# Nanobody mutations against an actinomycete helix-turn-helix protein

An arginine stood out among the acidic residues of this site, projecting from a helix beside an isoleucine. It belonged to the target, a helix-turn-helix domain-containing protein from Actinomycetes. All structures and outcomes here were computed predictions rather than measurements.

Target sequence: MGTAEKFRMFEDLDEDLPDLLVKLRGKASHKQVAEVAGVRPIRIRELESGVDHPENLKTLGKVLKAYRVRLGVALPTSGR

Starting nanobody: QVKLEESGGGLVQAGRSLRLSCAASEHISSLSVMGWFRQAPGKERESVAVIFIGDGVTSYADSVKGRFTISRDNAKKTLYLQMNSLKPEDTAVYYCAAKLKSSPAWRSWGQGTQVTVSS

Numbering is sequential along each chain, not an antibody scheme. At the start, the binder's CDR2 met target I42, R45, E46 and V51, its CDR3 reached target V22 and S49, and its framework lay against target D52 and P54. Each candidate was made from, and compared with, the current lead: the best design so far.

## D55N+P104A

The prediction for D55N+P104A was that binding went down. Binder D55 in CDR2 had formed a salt bridge with target R45, and P104 in CDR3 had rested on target V22. The candidate could not be placed reliably, and the pairing left each mutation's share unknown.

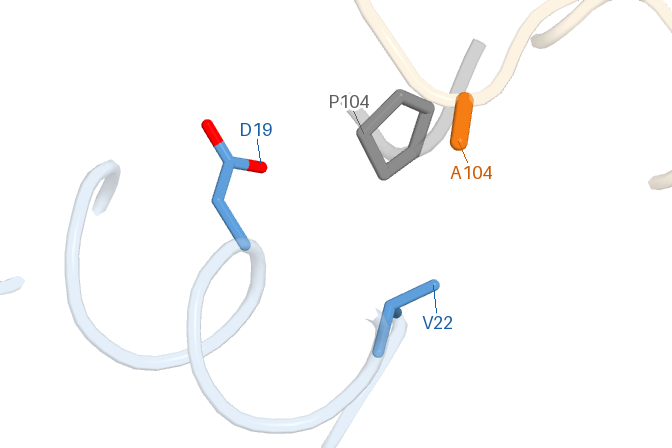
P104A laid onto the earlier pose, with the old side chain gray, the new one orange, and target D19 and V22 blue. These views use one predicted model apiece and draw its polar contacts as dashes; the text follows the consensus of the predictions, so the two can differ.

## D55L

With D55L, the binder was expected to grip more loosely than the current lead. Leucine is close to aspartate in size but has no charge to pair with target R45. Losing that salt bridge was the likely cause, though no dependable pose emerged.

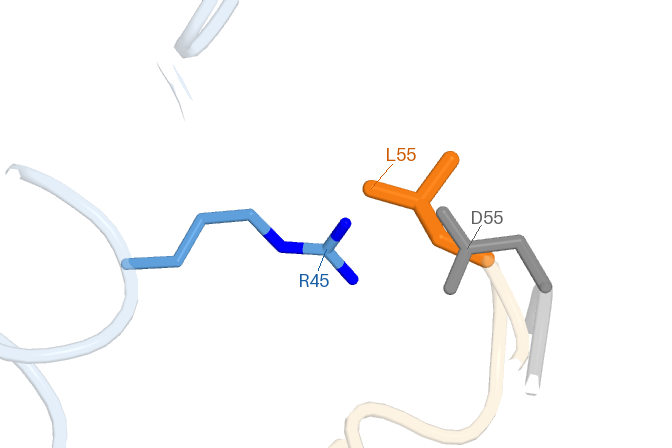
D55L laid onto the earlier pose, beside target R45.

## F52Q+D55E

Checked in silico, F52Q+D55E looked like a downgrade. Binder F52 in CDR2 had lain against target I42 and R45. Glutamine removed that ring, while glutamate kept the charge at 55 on a longer arm. The resulting pose was uncertain, and neither mutation could be blamed alone.

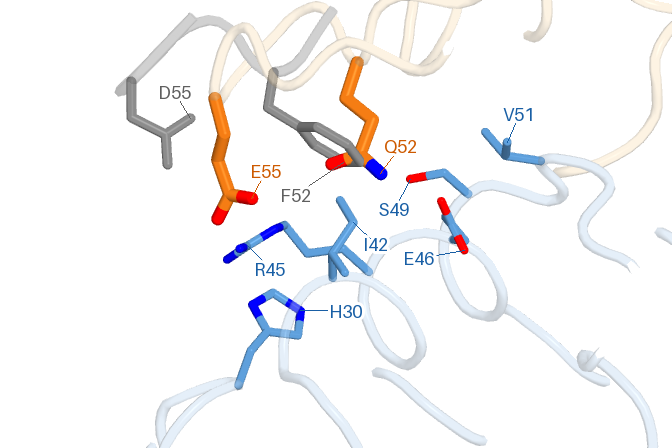
F52Q+D55E with target I42, R45, E46, S49 and V51.

## F52I

Predicted binding after F52I was weaker, with no trustworthy pose. Isoleucine kept the position hydrophobic, which suggested that the surface of target I42 and R45 needed the reach or flat face of a ring.

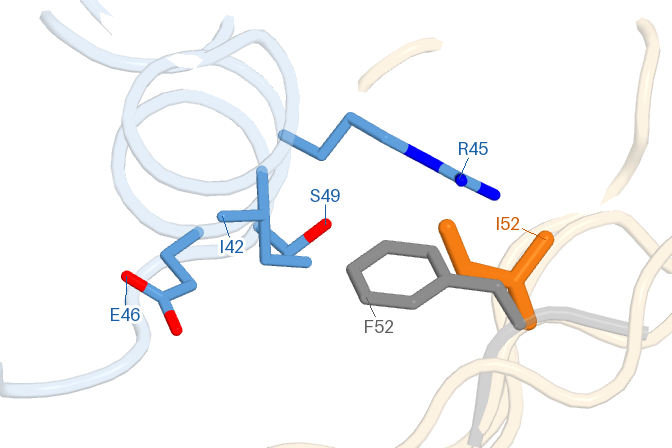
F52I laid onto the earlier pose, with target I42, R45, E46 and S49.

## A105Q

For A105Q, modelled binding held. The CDR3 alanine had grazed target D19, whereas glutamine leaned on target E15. Binder E46 moved away from the like charge of target D52, and binder D62 left target P54. These changes may have cancelled out, and the mutation was not kept.

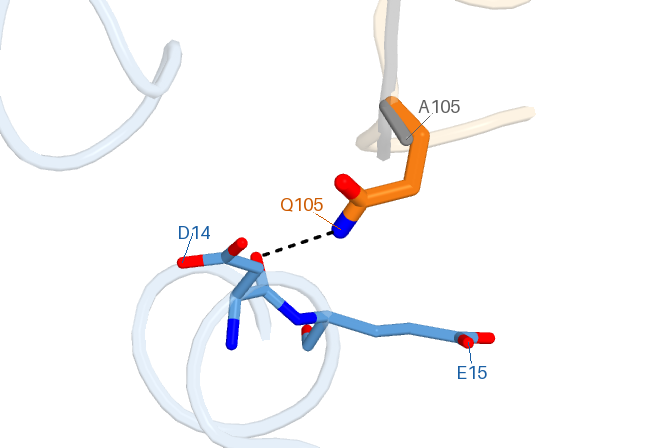
A105Q near target D14 and E15, with the old binder laid onto the new pose.

## P104I+R107Y

The predicted affinity of P104I+R107Y probably stayed level with the current lead. In CDR3, position 104 exchanged its contact with target V22 for a light touch on D19. Binder Y107 lay against target S49 and hydrogen-bonded to its backbone, where arginine had only brushed target E15.

Binder S47 and W106 gained contacts, but K99 and W106 lost hydrogen bonds to the target backbone. The trade appeared even, and the starting design remained the lead.

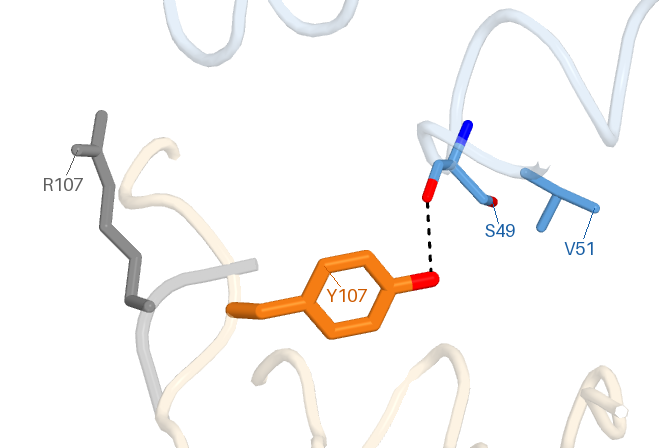
R107Y near target S49 and V51, with the old binder laid onto the new pose.

## P104S

The computed call for P104S was flat binding. Serine gave up proline's nonpolar contact with target V22 and hydrogen-bonded to target D19. One interaction plausibly replaced the other, and the lead did not change.

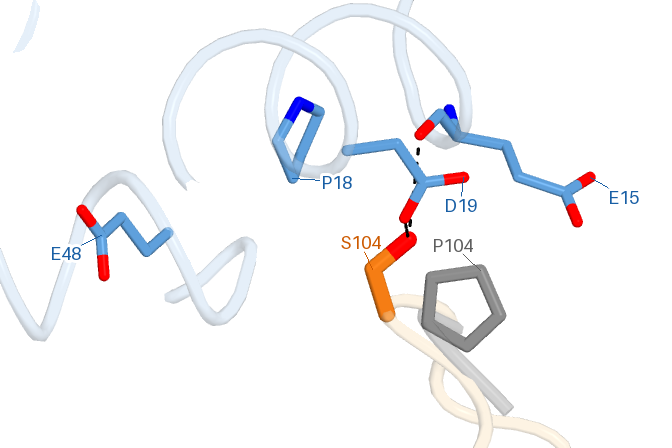
P104S near target E15, P18, D19 and E48, with the old binder laid onto the new pose.

## F52W

Once F52W was made, the binder was predicted to grip more tightly than the current lead. Tryptophan kept the contacts with target I42 and R45, extended to E46 and S49, and hydrogen-bonded to S49. Its larger ring carries an NH donor that phenylalanine lacks, which probably suited this partly polar surface.

Binder V57, S59 and A105 also settled against target R45, I42 and E15, respectively. Binder E46 drew away from target D52, D62 left target P54, and K99 lost its hydrogen bond to the target E48 backbone. F52W was carried forward.

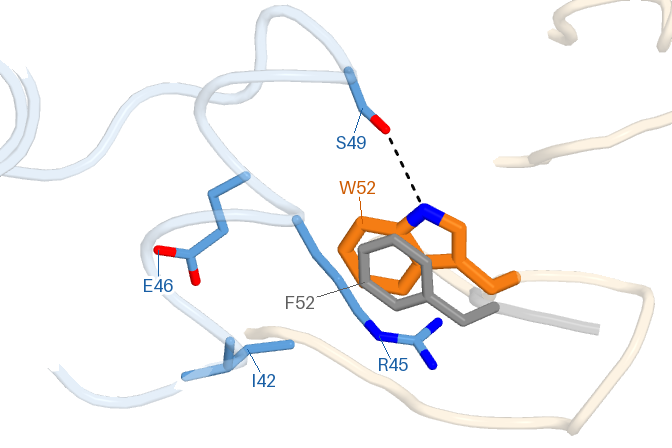
F52W with target I42, R45, E46 and S49.

## W52N

In silico, W52N looked like a large downgrade, and it yielded no reliable pose. Asparagine can donate a hydrogen bond but is too small to span target I42, R45, E46 and S49. Like F52I, this pointed to a need for broad aromatic contact.

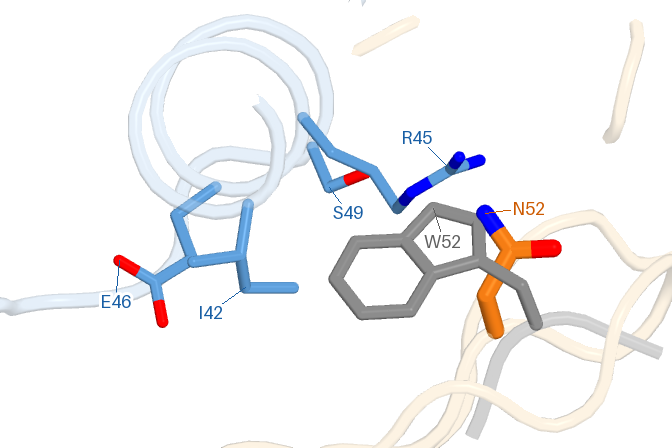
W52N with target I42, R45, E46 and S49.

## V57F

Computed binding after V57F was weaker. This CDR2 valine had sat against target R45, which binder W52 also touched. A second ring may have crowded that spot, but the candidate's placement was too uncertain to tell.

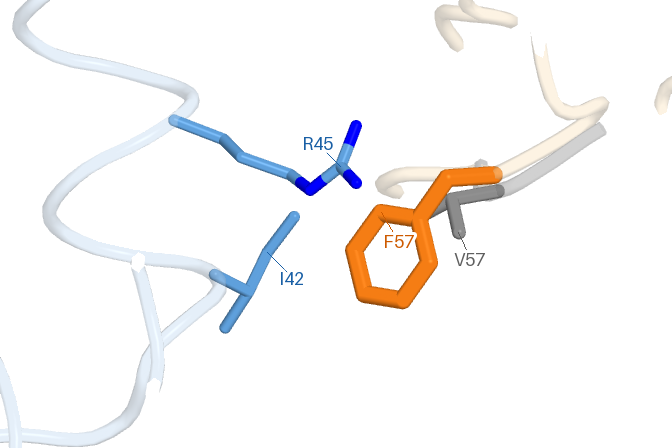
V57F with target I42 and R45.

## A105I+R107K

With A105I+R107K, predicted binding held. Isoleucine rested on target E15 as alanine had. Binder R107 formed a salt bridge with that glutamate in the current lead, whereas lysine found no lasting partner. The contacts did not explain why this loss was tolerated, and neither mutation was kept.

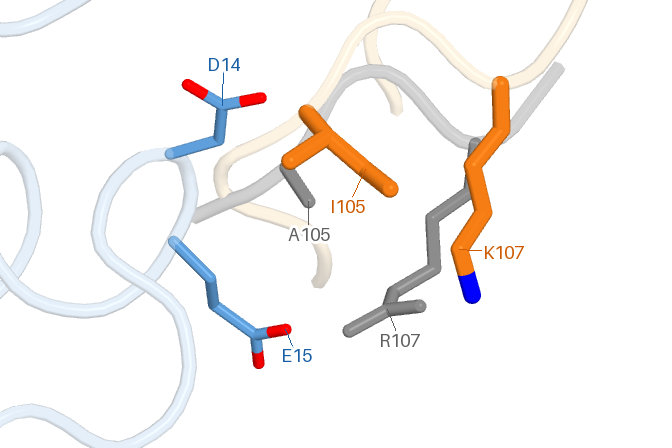
A105I+R107K with target D14 and E15.

## S59N

The modelled affinity of S59N probably sank far below the current lead. The CDR2 serine had fitted against target I42 and E46 and hydrogen-bonded to the latter. No convincing pose was found with asparagine, whose bulkier amide perhaps could not fit where the hydroxyl had.

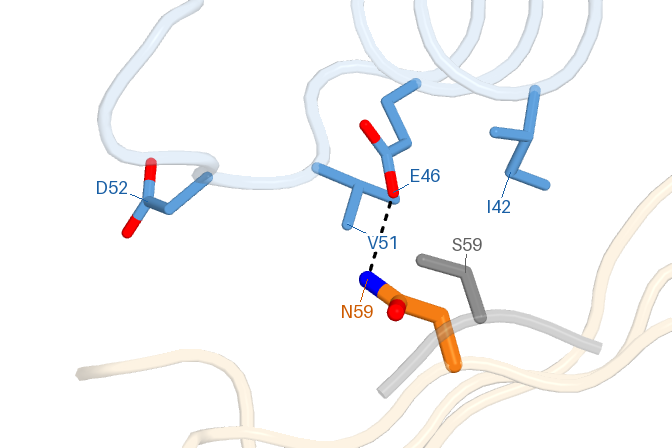
S59N with target I42, E46, V51 and D52.

## K99R+W106R

The prediction for K99R+W106R was that binding went up sharply. In CDR3, K99 had only skimmed target E48 and S49. R99 formed a salt bridge with target D19, lay against V22 and hydrogen-bonded to the E48 backbone. Binder position 106 lost its hydrogen bond to the target S49 backbone and lightly touched target D19.

The pose shifted, bringing binder P104 onto target V22, A105 onto target K23, and E44 near the like charge of target D14. Binder W52, V57 and S59 lost packing against target S49, R45 and I42, respectively. Arginine's reach and multiple donors probably suited this acidic patch, although neither mutation was tested alone. Both were carried forward.

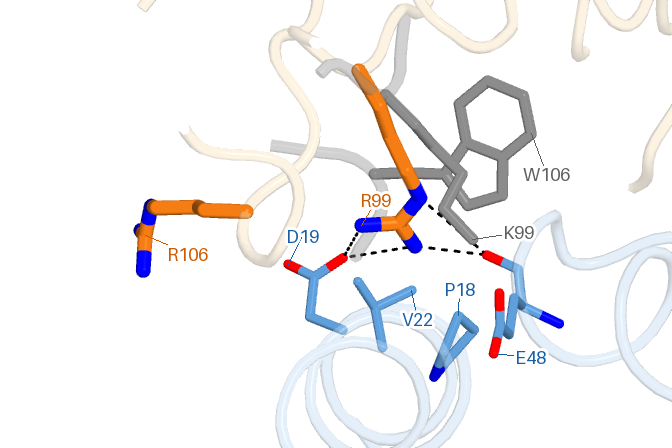
K99R+W106R near target P18, D19, V22 and E48, with the old binder laid onto the new pose.

## V50A+P104A

After V50A+P104A, the binder was expected to grip far more loosely than the current lead. Shortening V50 in CDR2 left little contact with target V51, and position 104 lost its hold on target V22. Binder W52 also lost its contact with target E46 and its hydrogen bond to S49, while binder S47 and V57 gained contacts.

The earlier tolerance of P104S made V50A the likelier cause, but that result predated the shift in pose, and V50A was never isolated.

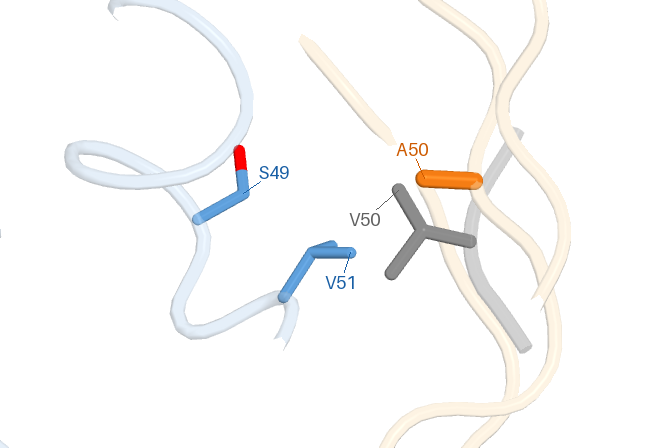
V50A with target S49 and V51.

## R106H

Checked computationally, R106H looked like a wash. Histidine hydrogen-bonded to target D19, which arginine had only grazed. The new bond may have offset the loss of positive charge near an acidic surface, and the lead kept R106.

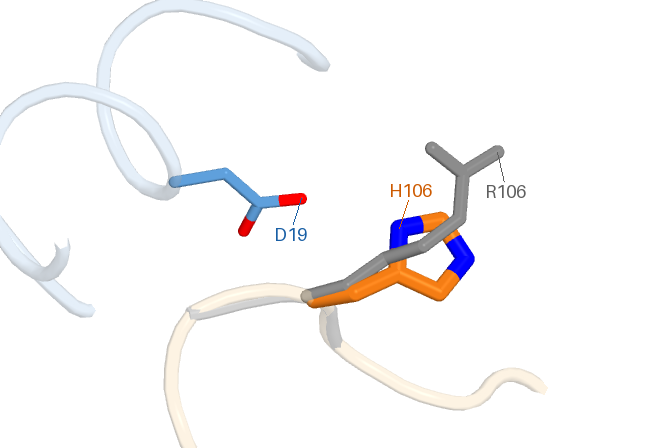
R106H with target D19.

## V33F

Predicted binding after V33F was stronger. The CDR1 valine had scarcely reached target S49, whereas phenylalanine pressed against it, probably filling a gap. In the binder framework, F37 met target G50, S47 met target V51, and R45 formed a salt bridge with target D14.

Binder E44 was no longer close to that aspartate, while P104 and A105 let go of target V22 and K23. The mutation was kept.

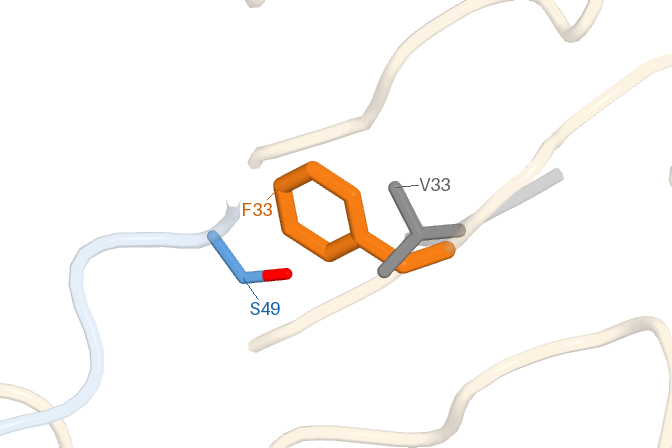
V33F with target S49.

## V33F+F52W+K99R+W106R

The best design overall combined these four mutations. It was predicted to bind far better than the starting nanobody, with a confidently modelled interface.

Final sequence: QVKLEESGGGLVQAGRSLRLSCAASEHISSLSFMGWFRQAPGKERESVAVIWIGDGVTSYADSVKGRFTISRDNAKKTLYLQMNSLKPEDTAVYYCAARLKSSPARRSWGQGTQVTVSS

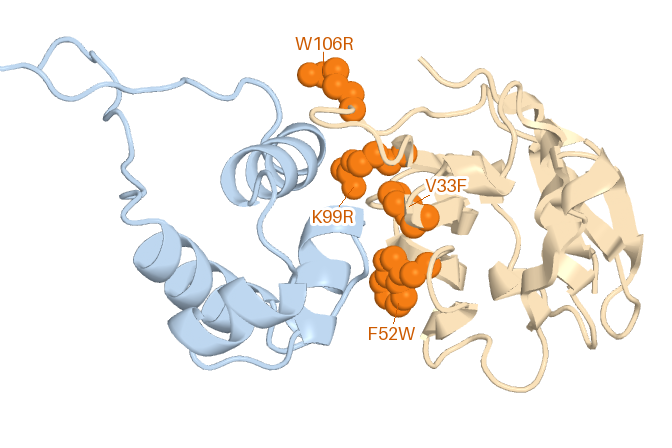
The final complex, with the target pale blue, the binder pale orange, and the side chains of V33F+F52W+K99R+W106R as orange spheres.

## What the target wanted from a binder

The predictions favored a large aromatic at binder position 52, with tryptophan the best tried, covering target I42, R45, E46, S49 and V51. Around it they favored aspartate at 55 to pair with target R45, phenylalanine at 33 against target S49, and probably valine at 50 against target V51. Binder framework residues F37 and S47 held the target's G50–D52 loop.

Opposite the acidic helix bearing target D14, E15 and D19, the favored design was rich in arginine. Binder R45, R99 and R107 formed salt bridges there, supported by R106 and a hydrogen bond from W109. Binder positions 104 to 107 accepted several substitutions with little predicted change.

The predictions argued against removing the ring at binder position 52, neutralizing 55, enlarging 57 to phenylalanine or 59 to asparagine, and trimming 50 and 104 to alanine together.